# A nanobody interface on the helix and loop around Asp42 of PilT

## Sequences and binding site

Target, the twitching motility protein PilT from Amygdalobacter (possibly one domain of it): MLKLIVGVKGSGKTSRLVDELNKQANGPERNIICIERGNRLDLLVNPRVRLIDINEYPVHSLEQLLSFIAGLNARDYDITDIFIDSICKVADIKIQEVNIKDFLEQLALLSNQTKTIITGIVTSDVADLDPSLKQYIE

Starting binder, a nanobody: DVQLVESGGGVVQPGGSLRLSCVASGYSVSGSASGWYRQAPGKEREKVAHILVSGQTFYADSAKGRFTISRDESKNTVYLQMNSLRPEDTAAYYCRAHIIETDDDYWGQGTLVTVSS

Here is the predicted structure of the unmutated complex.
């Protein structure tokens, strides 16, 4: 299942993601990865959460991000949850220059195929997103 | 202005105890996550303990059972109680805070702990 946290800069998206991360980390039998660019979440999360600083890897597009996530599941099919803070920052892209809808639909398919709950932050006004994406918005 | 000021470092014998203090100003410790890090000469800085906004605490394996992180909201201070100290605990200890409201991250200046006979 794909879940999206959508909002403009400063709208509390990171706090909402962190709350969900820690909620899932306190639950039974969760194997949780969070992908970020940089190392800012270290103080905010339960150490059971595996933080990935995408700066360590050559991810600079939506296609590369999708492949990276698929690679994580191929290596470790015990992963139950993947969090992305944020999709555009991690993929190193500007939302207006890409087809974010196609990517999110592919990510939803991957989430279903791997039985992994994927939660991503999208920094945007909800009104600027394709209406079909509202089905994923929390 | 946000400031973090550590104190309480010093020289102790193996098996001894120290309590480090991190006095915060410019924000409330109750609305932030805080942690203690240490860096020995020639080593990378490592997280020793942290406390979430919720108050839940976590420790590195090397510190578990010996160190306790806590905060006192009335004094706006974060503590690290260090017991059963060992020579390998010798390091500069740094307080770090993340303020969720502003998404800002701050470090103190550090306080030196030396464990030697």
């Amino acid at each position: 299942m794909l879940k999206l946290i959508v909002g403009v800069k400063g709208s509390g998206k990171t706090s909402r993601l962190v709350d969900e991360l820690n909620k899932q980390a306190n639950g039974p039998e969760r194997n949780i990865i969070c992908i970020e660019r940089g190392n800012r979440l270290d103080l905010l999360v339960n150490p059971r959460v595996r933080l990935i600083d995408i700066n360590e890897y050559p991810v600079h597009s939506l296609e590369q991000l999708l492949s990276f996530i698929a690679g994580l599941n191929a290596r470790d099919y015990d992963i139950t949850d993947i969090f992305i803070d944020s999709i555009c920052k991690v993929a190193d892209i500007k939302i207006q220059e890409v087809n974010i809808k196609d990517f999110l639909e592919q990510l939803a398919l991957l989430s279903n195929q791997t039985k992994t709950i994927i939660t991503g932050i999208v920094t945007s006004d909800v009104a600027d997103l394709d209406p079909s994406l509202k089905q994923y918005i929390e | 202005d946000v400031q973090l000021v550590e104190s309480g470092g010093g020289v102790v014998q193996p098996g001894g105890s120290l309590r480090l203090s991190c006095v915060a100003s410019g924000y409330s410790v109750s609305g932030s996550a805080s942690g203690w890090y240490r860096q020995a000469p020639g080593k990378e800085r490592e997280k020793v303990a942290h406390i979430l906004v919720s108050g839940q605490t976590f420790y590195a394996d090397s510190a578990k059972g010996r160190f306790t992180i806590s905060r006192d909201e009335s004094k706006n201070t974060v503590y690290l109680q260090m017991n059963s100290l060992r020579p390998e605990d010798t390091a500069a200890y740094y307080c770090r805070a993340h303020i969720i409201e502003t998404d800002d991250d701050y470090w103190g200046q550090g306080t030196l702990v030396t464990v030697s006979s």

Residues are numbered sequentially along each chain as shown. PilT proteins are best known as the motors that retract type IV pili. The site combines helical residues (Thr14, Ser15, Val18, Asp19, Asn22, Asn26, Asp42, Leu43 and Leu44) with loop residues (Arg40, Leu41, Val45, Asn46 and Pro47). It is therefore a greasy patch centered on Leu43 and Leu44, bordered by the negative charge of Asp42 and the positive charge of Arg40.

In the starting model, binder residues Ala33, His50, Leu52, Phe58, Arg96, His98 and Ile100 covered the greasy patch. Tyr37 and Lys47 from the framework bonded to Asp42, Gln56 bonded to Asn26, and Asp103 paired with Arg40. All structures and rankings here are computed, not measured, so experiments could disagree with them. Each mutant was compared with the baseline, the best design up to that point.

## CDR loops over Leu43 to Pro47

The first mutant combined Leu52Phe in CDR2 with Arg96Lys in CDR3. It was predicted to diminish binding severely, and the baseline stayed. Leu52 had rested against target Leu44 and Val45, and Arg96 against Leu43. The model could not settle on a docked arrangement for the mutant, so there are no new contacts to read. The larger phenylalanine ring may have been hard to fit, but the pairing leaves the cause open.

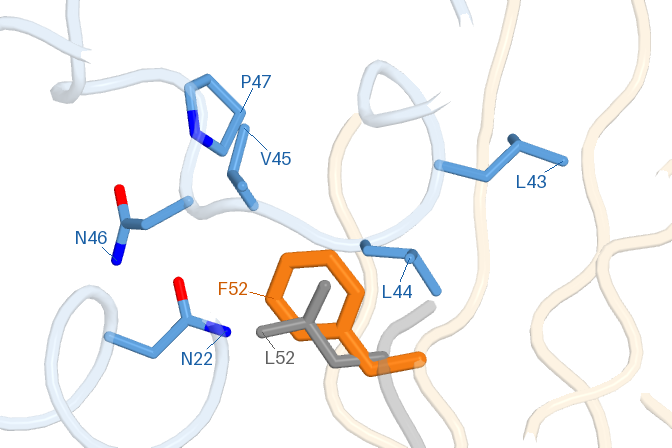
Leu52Phe, with the old side chain in gray, the new one in orange and target residues including Leu44, Val45 and Pro47 in blue. In every panel, a dashed line is a polar contact in that particular model; some don't hold up in repeat predictions, and the text doesn't count them.

The next mutant carried Gly35Ser in CDR1 and Arg96Glu in CDR3. The calculation strongly disfavored it, and the baseline was kept. Gly35 had only grazed Leu43, while Arg96 lay against it. Again no trustworthy docking emerged. Glutamate reverses the charge at position 96 close to the negative Asp42, a likely source of repulsion.

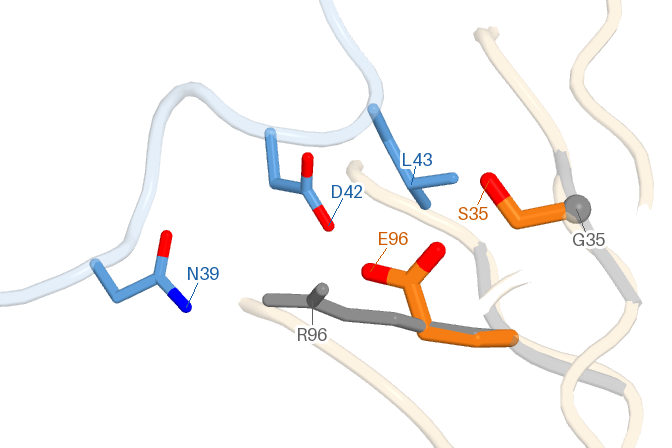
Arg96Glu and Gly35Ser, laid onto the earlier design's pose, near target Asn39, Asp42 and Leu43.

Ser34Thr in CDR1 was then joined with Phe58Gln in CDR2. This mutant ranked far worse, leaving the baseline unchanged. Ser34 had made slight contact with Leu43, whereas Phe58 covered Asn46 and Pro47. The docking was lost in the model, plausibly because a polar glutamine is a poor substitute for an aromatic ring against proline.

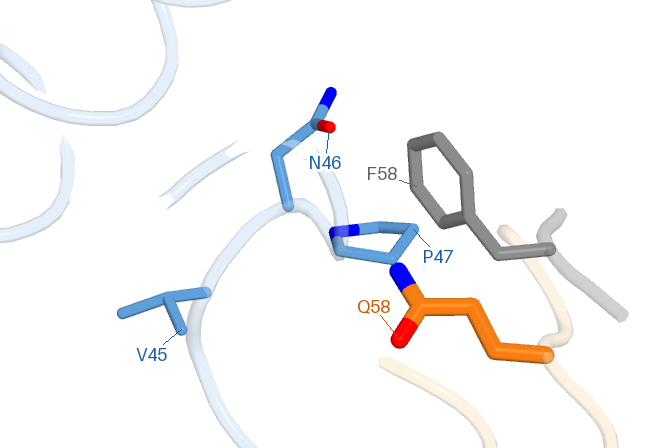
Phe58Gln beside target Val45, Asn46 and Pro47.

Ser34Glu in CDR1 came with Ile100Asn in CDR3. The calculation placed this mutant about level with the baseline, which was retained. Glu34 still only skimmed Leu43. Asn100 gave up the hold of Ile100 on Leu44 for a faint touch on Ser15, and Leu52 lost Val45. The contacts alone do not explain why these losses cost so little.

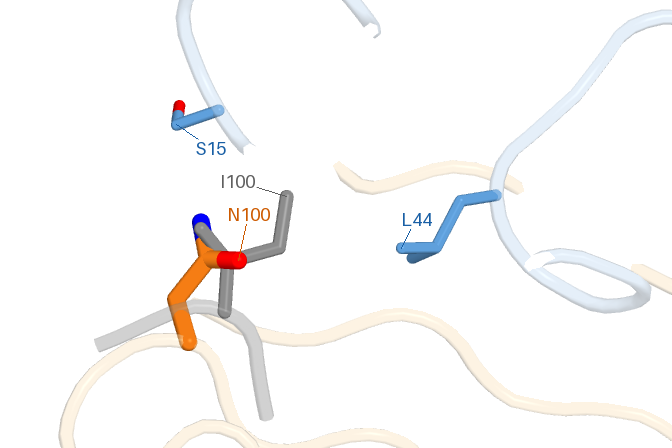
Ile100Asn beside target Ser15 and Leu44.

Two CDR2 mutations followed together, Leu52Gly and Phe58Leu. The mutant was predicted to destabilize the complex badly and was not adopted. Leu52 had covered Leu44 and Val45, and Phe58 had covered Asn46 and Pro47. No dependable docking remained. Glycine has no side chain to fill the space left by leucine, and leucine lacks the flat ring of phenylalanine; either change could have contributed.

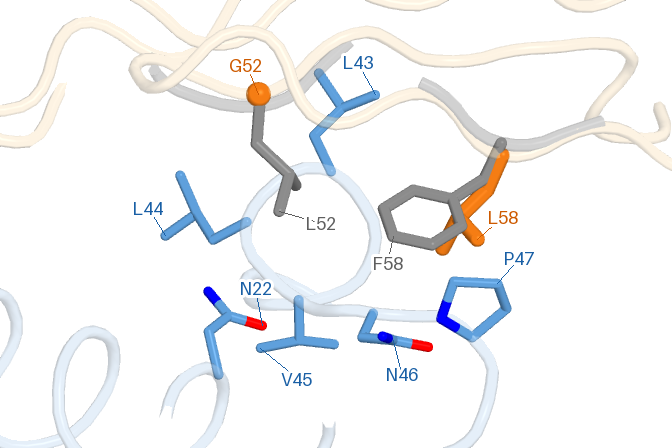
Leu52Gly and Phe58Leu, laid onto the earlier design's pose, near target Leu44, Val45, Asn46 and Pro47.

## CDR1 beside Asp42

Gly35Arg in CDR1 was paired with Gln56Glu in CDR2. This mutant was predicted to boost binding and became the new baseline. Where Gly35 had merely brushed Leu43, Arg35 lay against it, formed a salt bridge with Asp42 and hydrogen-bonded to that residue's backbone. Glu56 kept the bond to Asn26. His50 gained a bond to the backbone of Leu43, and His98 reached Leu43, while Tyr37 lost its contacts with Asp42 and Leu43, and Lys47 its bond to the Asp42 backbone. The opposite charges of arginine and aspartate probably helped, though the mutations were not separated.

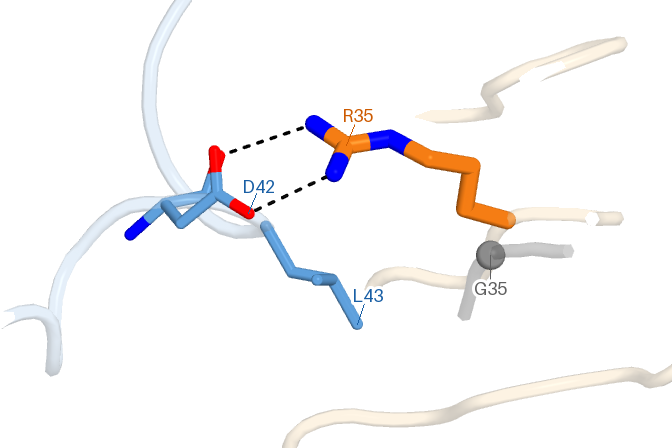
Gly35Arg beside target Asp42 and Leu43.

## CDR3 between Leu43 and Arg40

Within CDR3, His98Gln was tested with Thr102Gly. The mutant ranked far worse, and the baseline held. His98 had rested on Leu43 and Leu44; Thr102 had no steady contact with the target. The modelled docking became unreliable. Glycine tends to loosen a loop, which may matter here even without a lost contact.

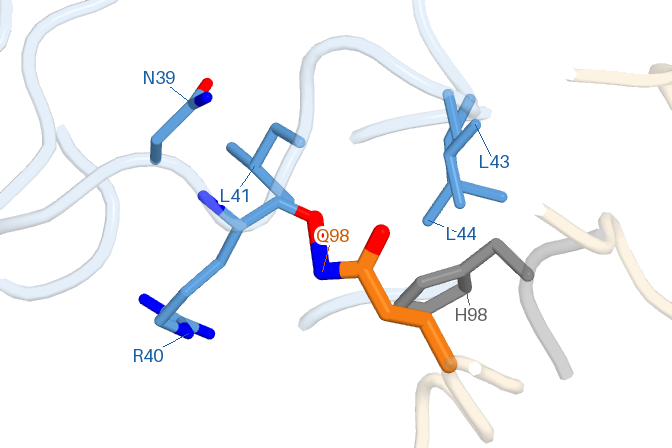
His98Gln near target Arg40, Leu43 and Leu44.

His98Gln returned, this time with Asp103Glu, also in CDR3. The calculation favored this mutant, which became the baseline. Gln98 kept the packing of His98 and added hydrogen bonds to the backbones of Asp42 and Leu43. Glu103 preserved the salt bridge to Arg40 and reached Thr14, although it sat near the likewise negative Asp85. Ile100 gained Val18, while Arg35 lost its backbone bond to Asp42. Glutamate's extra length plausibly explains the reach to Thr14. Since His98Gln was accepted here, it probably was not the sole cause of the preceding failure.

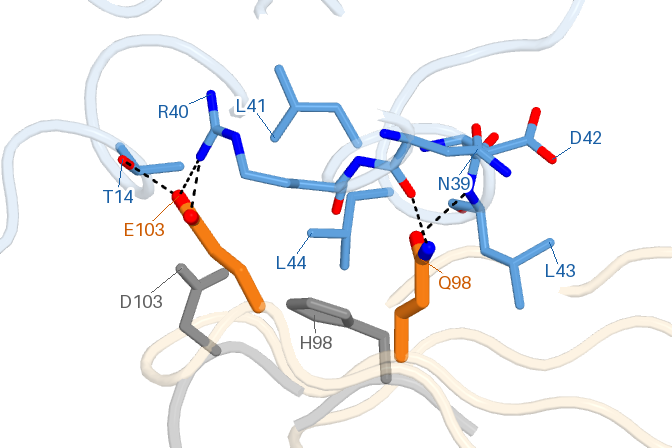
His98Gln and Asp103Glu near target Thr14, Arg40, Asp42, Leu43 and Leu44.

Ala33Met in CDR1 was next combined with Glu103Gln in CDR3. A large loss of binding was predicted, so the baseline did not change. Ala33 had fitted against Leu43 and Leu44, and Glu103 had held Thr14 and Arg40. The mutant had no reliable docked arrangement. Methionine is much bulkier than alanine and may have crowded the patch, but its effect was not isolated.

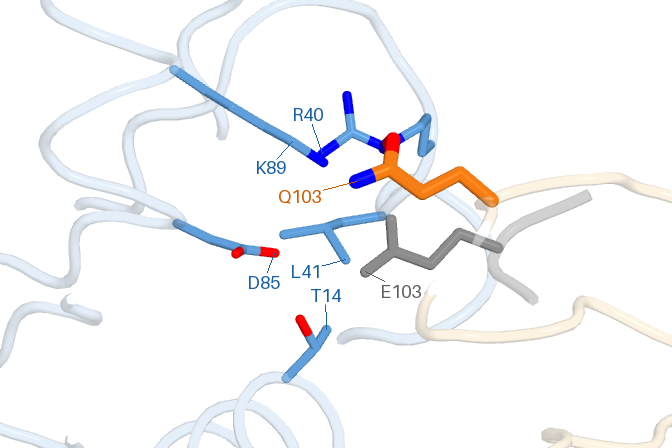
Glu103Gln near target Thr14, Arg40 and Asp85.

## CDR2 and its CDR3 neighbors

Leu52Tyr in CDR2 was made with Arg96Thr in CDR3. This mutant was strongly disfavored by the calculation and was dropped. By this stage Leu52 rested on Asn46, and Arg96 formed a salt bridge with Asp42 as well as covering Leu43. The model lost its confidence in the docking. Threonine has no charge with which to answer Asp42, and tyrosine is bulkier than leucine; both are possible reasons.

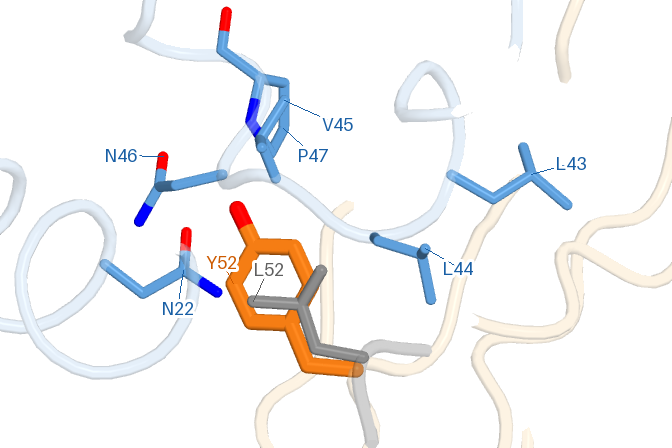
Leu52Tyr, laid onto the earlier design's pose, near target Leu44, Val45 and Asn46.

His50Gln and Phe58Ser, both in CDR2, were tried together. They were predicted to destabilize the complex greatly, and the baseline stood. His50 had bonded to the backbone of Leu43 and rested on Leu43 and Pro47, while Phe58 covered Asn46 and Pro47. No convincing docking survived. Serine is small and polar, so much of the cover over Pro47 was probably lost.

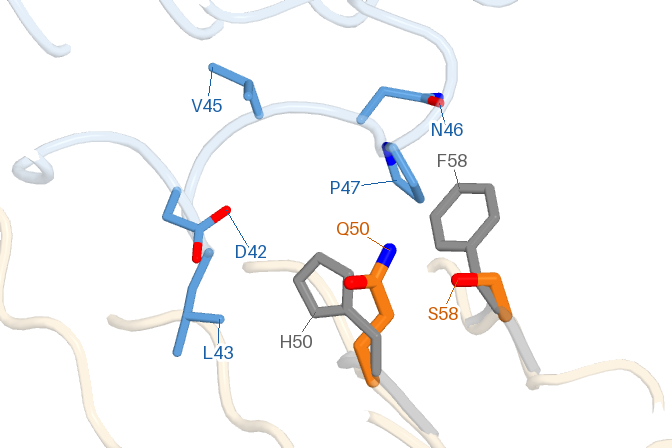
His50Gln and Phe58Ser, laid onto the earlier design's pose, near target Leu43, Asn46 and Pro47.

Glu56Gln in CDR2 was coupled with Glu103Val in CDR3. The mutant ranked better and replaced the baseline. Gln56 kept the hydrogen bond to Asn26. Val103 gave up the bond to Thr14 and the salt bridge to Arg40, but rested against Arg40 and Leu44. A greasy side chain suits Leu44, and the unfavorable closeness to Asp85 disappeared, which may outweigh the lost polar contacts. The separate contributions remain unknown.

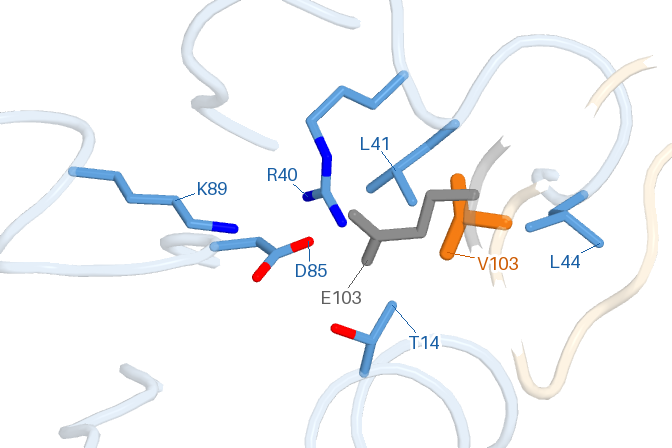
Glu103Val near target Thr14, Arg40, Leu44 and Asp85.

## CDR1 and CDR3 around Asp42 and Leu43

Arg35Gly in CDR1 accompanied Gln98Val in CDR3. Binding was predicted to be much weaker, and the baseline was retained. Gly35 lost the salt bridge to Asp42 and only grazed Leu43. Val98 still covered Leu43 and Leu44 but lost the hydrogen bonds to the backbones of Arg40 and Leu43. His50 also lost its backbone bond, Val103 lost Leu44, and Leu52 shifted from Asn46 to Leu44 and Val45. The missing charge pair and hydrogen bonds are a reasonable joint explanation.

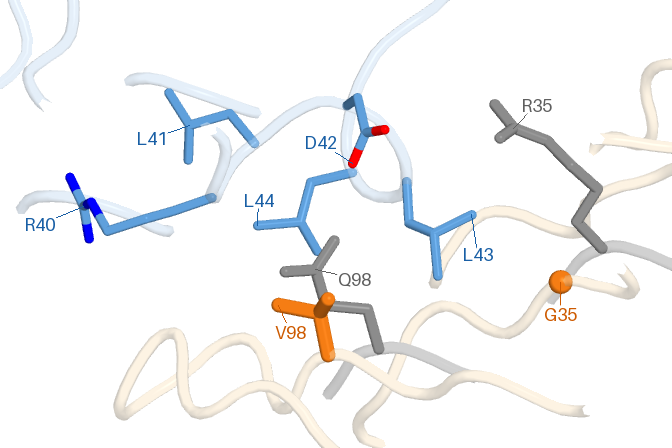
Gln98Val and Arg35Gly near target Arg40, Asp42, Leu43 and Leu44.

Gln98Leu was combined with Ile100Val, both in CDR3. The mutant ranked far worse, and the baseline remained. Leu98 kept the greasy contacts of Gln98 but not its backbone bonds. Val100 held Ser15 and Leu44 yet lost Val18, as might be expected of a shorter side chain. Val103 lost Leu44, and Leu52 gained Val45.

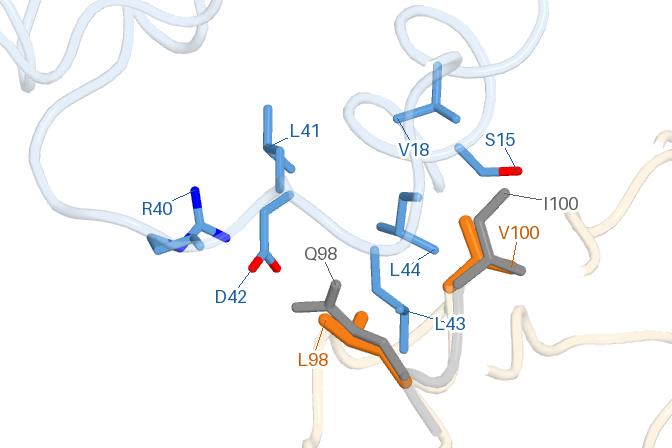
Gln98Leu and Ile100Val near target Ser15, Val18, Leu43 and Leu44.

Another CDR3 pair was Gln98Tyr with Ile99Thr. The calculation disfavored it by a wide margin, so it was not carried forward. Tyr98 covered Arg40, Leu43 and Leu44 but formed none of glutamine's backbone bonds. Ile99 had scarcely met Leu44, and Thr99 did not meet the target steadily. Val103 again lost Leu44. Added aromatic surface apparently did not make up for the lost hydrogen bonds.

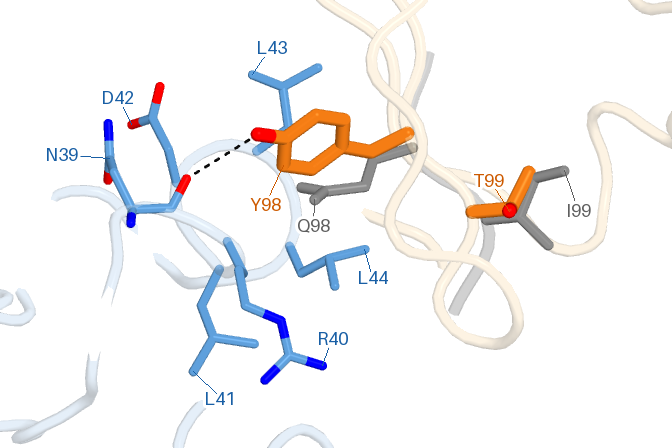
Gln98Tyr and Ile99Thr near target Arg40, Leu43 and Leu44.

Ser34Lys and Arg35Thr changed neighboring CDR1 positions. This mutant was predicted to diminish binding heavily, and the baseline was unchanged. Lys34 lost the slight contact with Leu43. Thr35 still rested on Leu43 but, being uncharged, could not keep the salt bridge with Asp42, a probable contributor to the poor result.

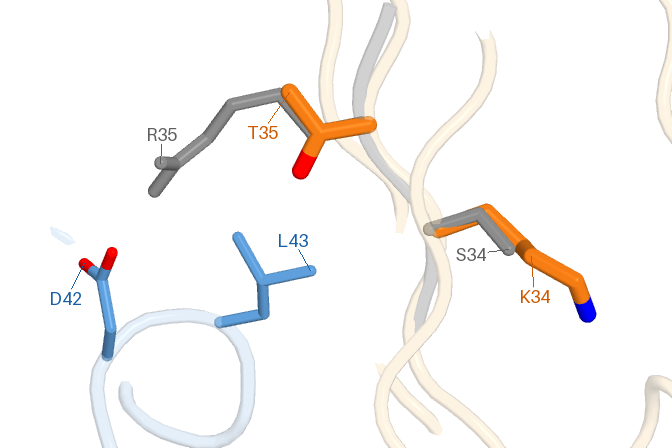
Arg35Thr and Ser34Lys near target Asp42 and Leu43.

## The final interface and its lessons

The best design was the mutant that introduced Val103. It differs from the starting binder by Gly35Arg, His98Gln and Asp103Val, with Gln56 back in its original form, and it ranked far better than the start with a confidently predicted interface.

Final binder: DVQLVESGGGVVQPGGSLRLSCVASGYSVSGSASRWYRQAPGKEREKVAHILVSGQTFYADSAKGRFTISRDESKNTVYLQMNSLRPEDTAAYYCRAQIIETVDDYWGQGTLVTVSS

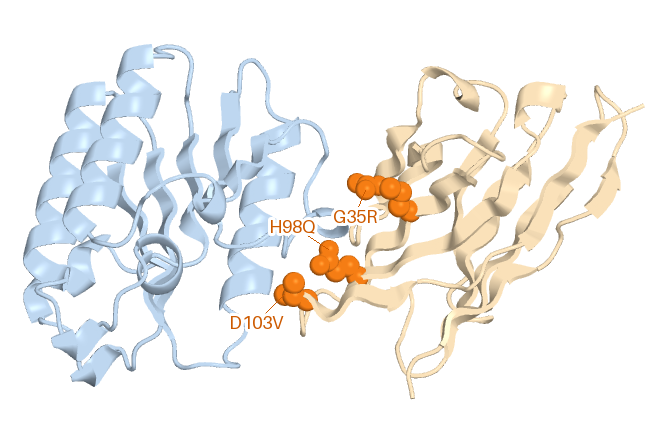
The whole final complex, with the target in pale blue, the binder in pale orange and the changed side chains at positions 35, 98 and 103 as orange spheres.

The predictions favor a binder that covers Leu43 and Leu44 while answering the charge of Asp42. Arginine suits position 35, where glycine and threonine both lost the salt bridge. Arginine also looks best kept at 96: lysine, glutamate and threonine all failed there, though always alongside another mutation, and lysine's failure shows that positive charge alone may not be enough.

Position 98 appears to need a side chain that both packs and hydrogen-bonds. Glutamine did so, whereas valine, leucine and tyrosine kept only the packing. At 103, valine against Arg40 and Leu44 was favored over glutamate, so a salt bridge is not essential there.

In CDR2, the predictions favor leucine at 52, phenylalanine at 58 and histidine at 50, and position 56 accepted glutamine or glutamate for bonding Asn26. Small Ala33 and greasy Ile100 also seem worth keeping, although the evidence is thinner and asparagine at 100 was once tolerated. Changes to avoid are negative charge facing Asp42 from position 96, polar replacements for Phe58, and probably glycine at 102. Because most mutations were tested in pairs, these remain preferences to test singly.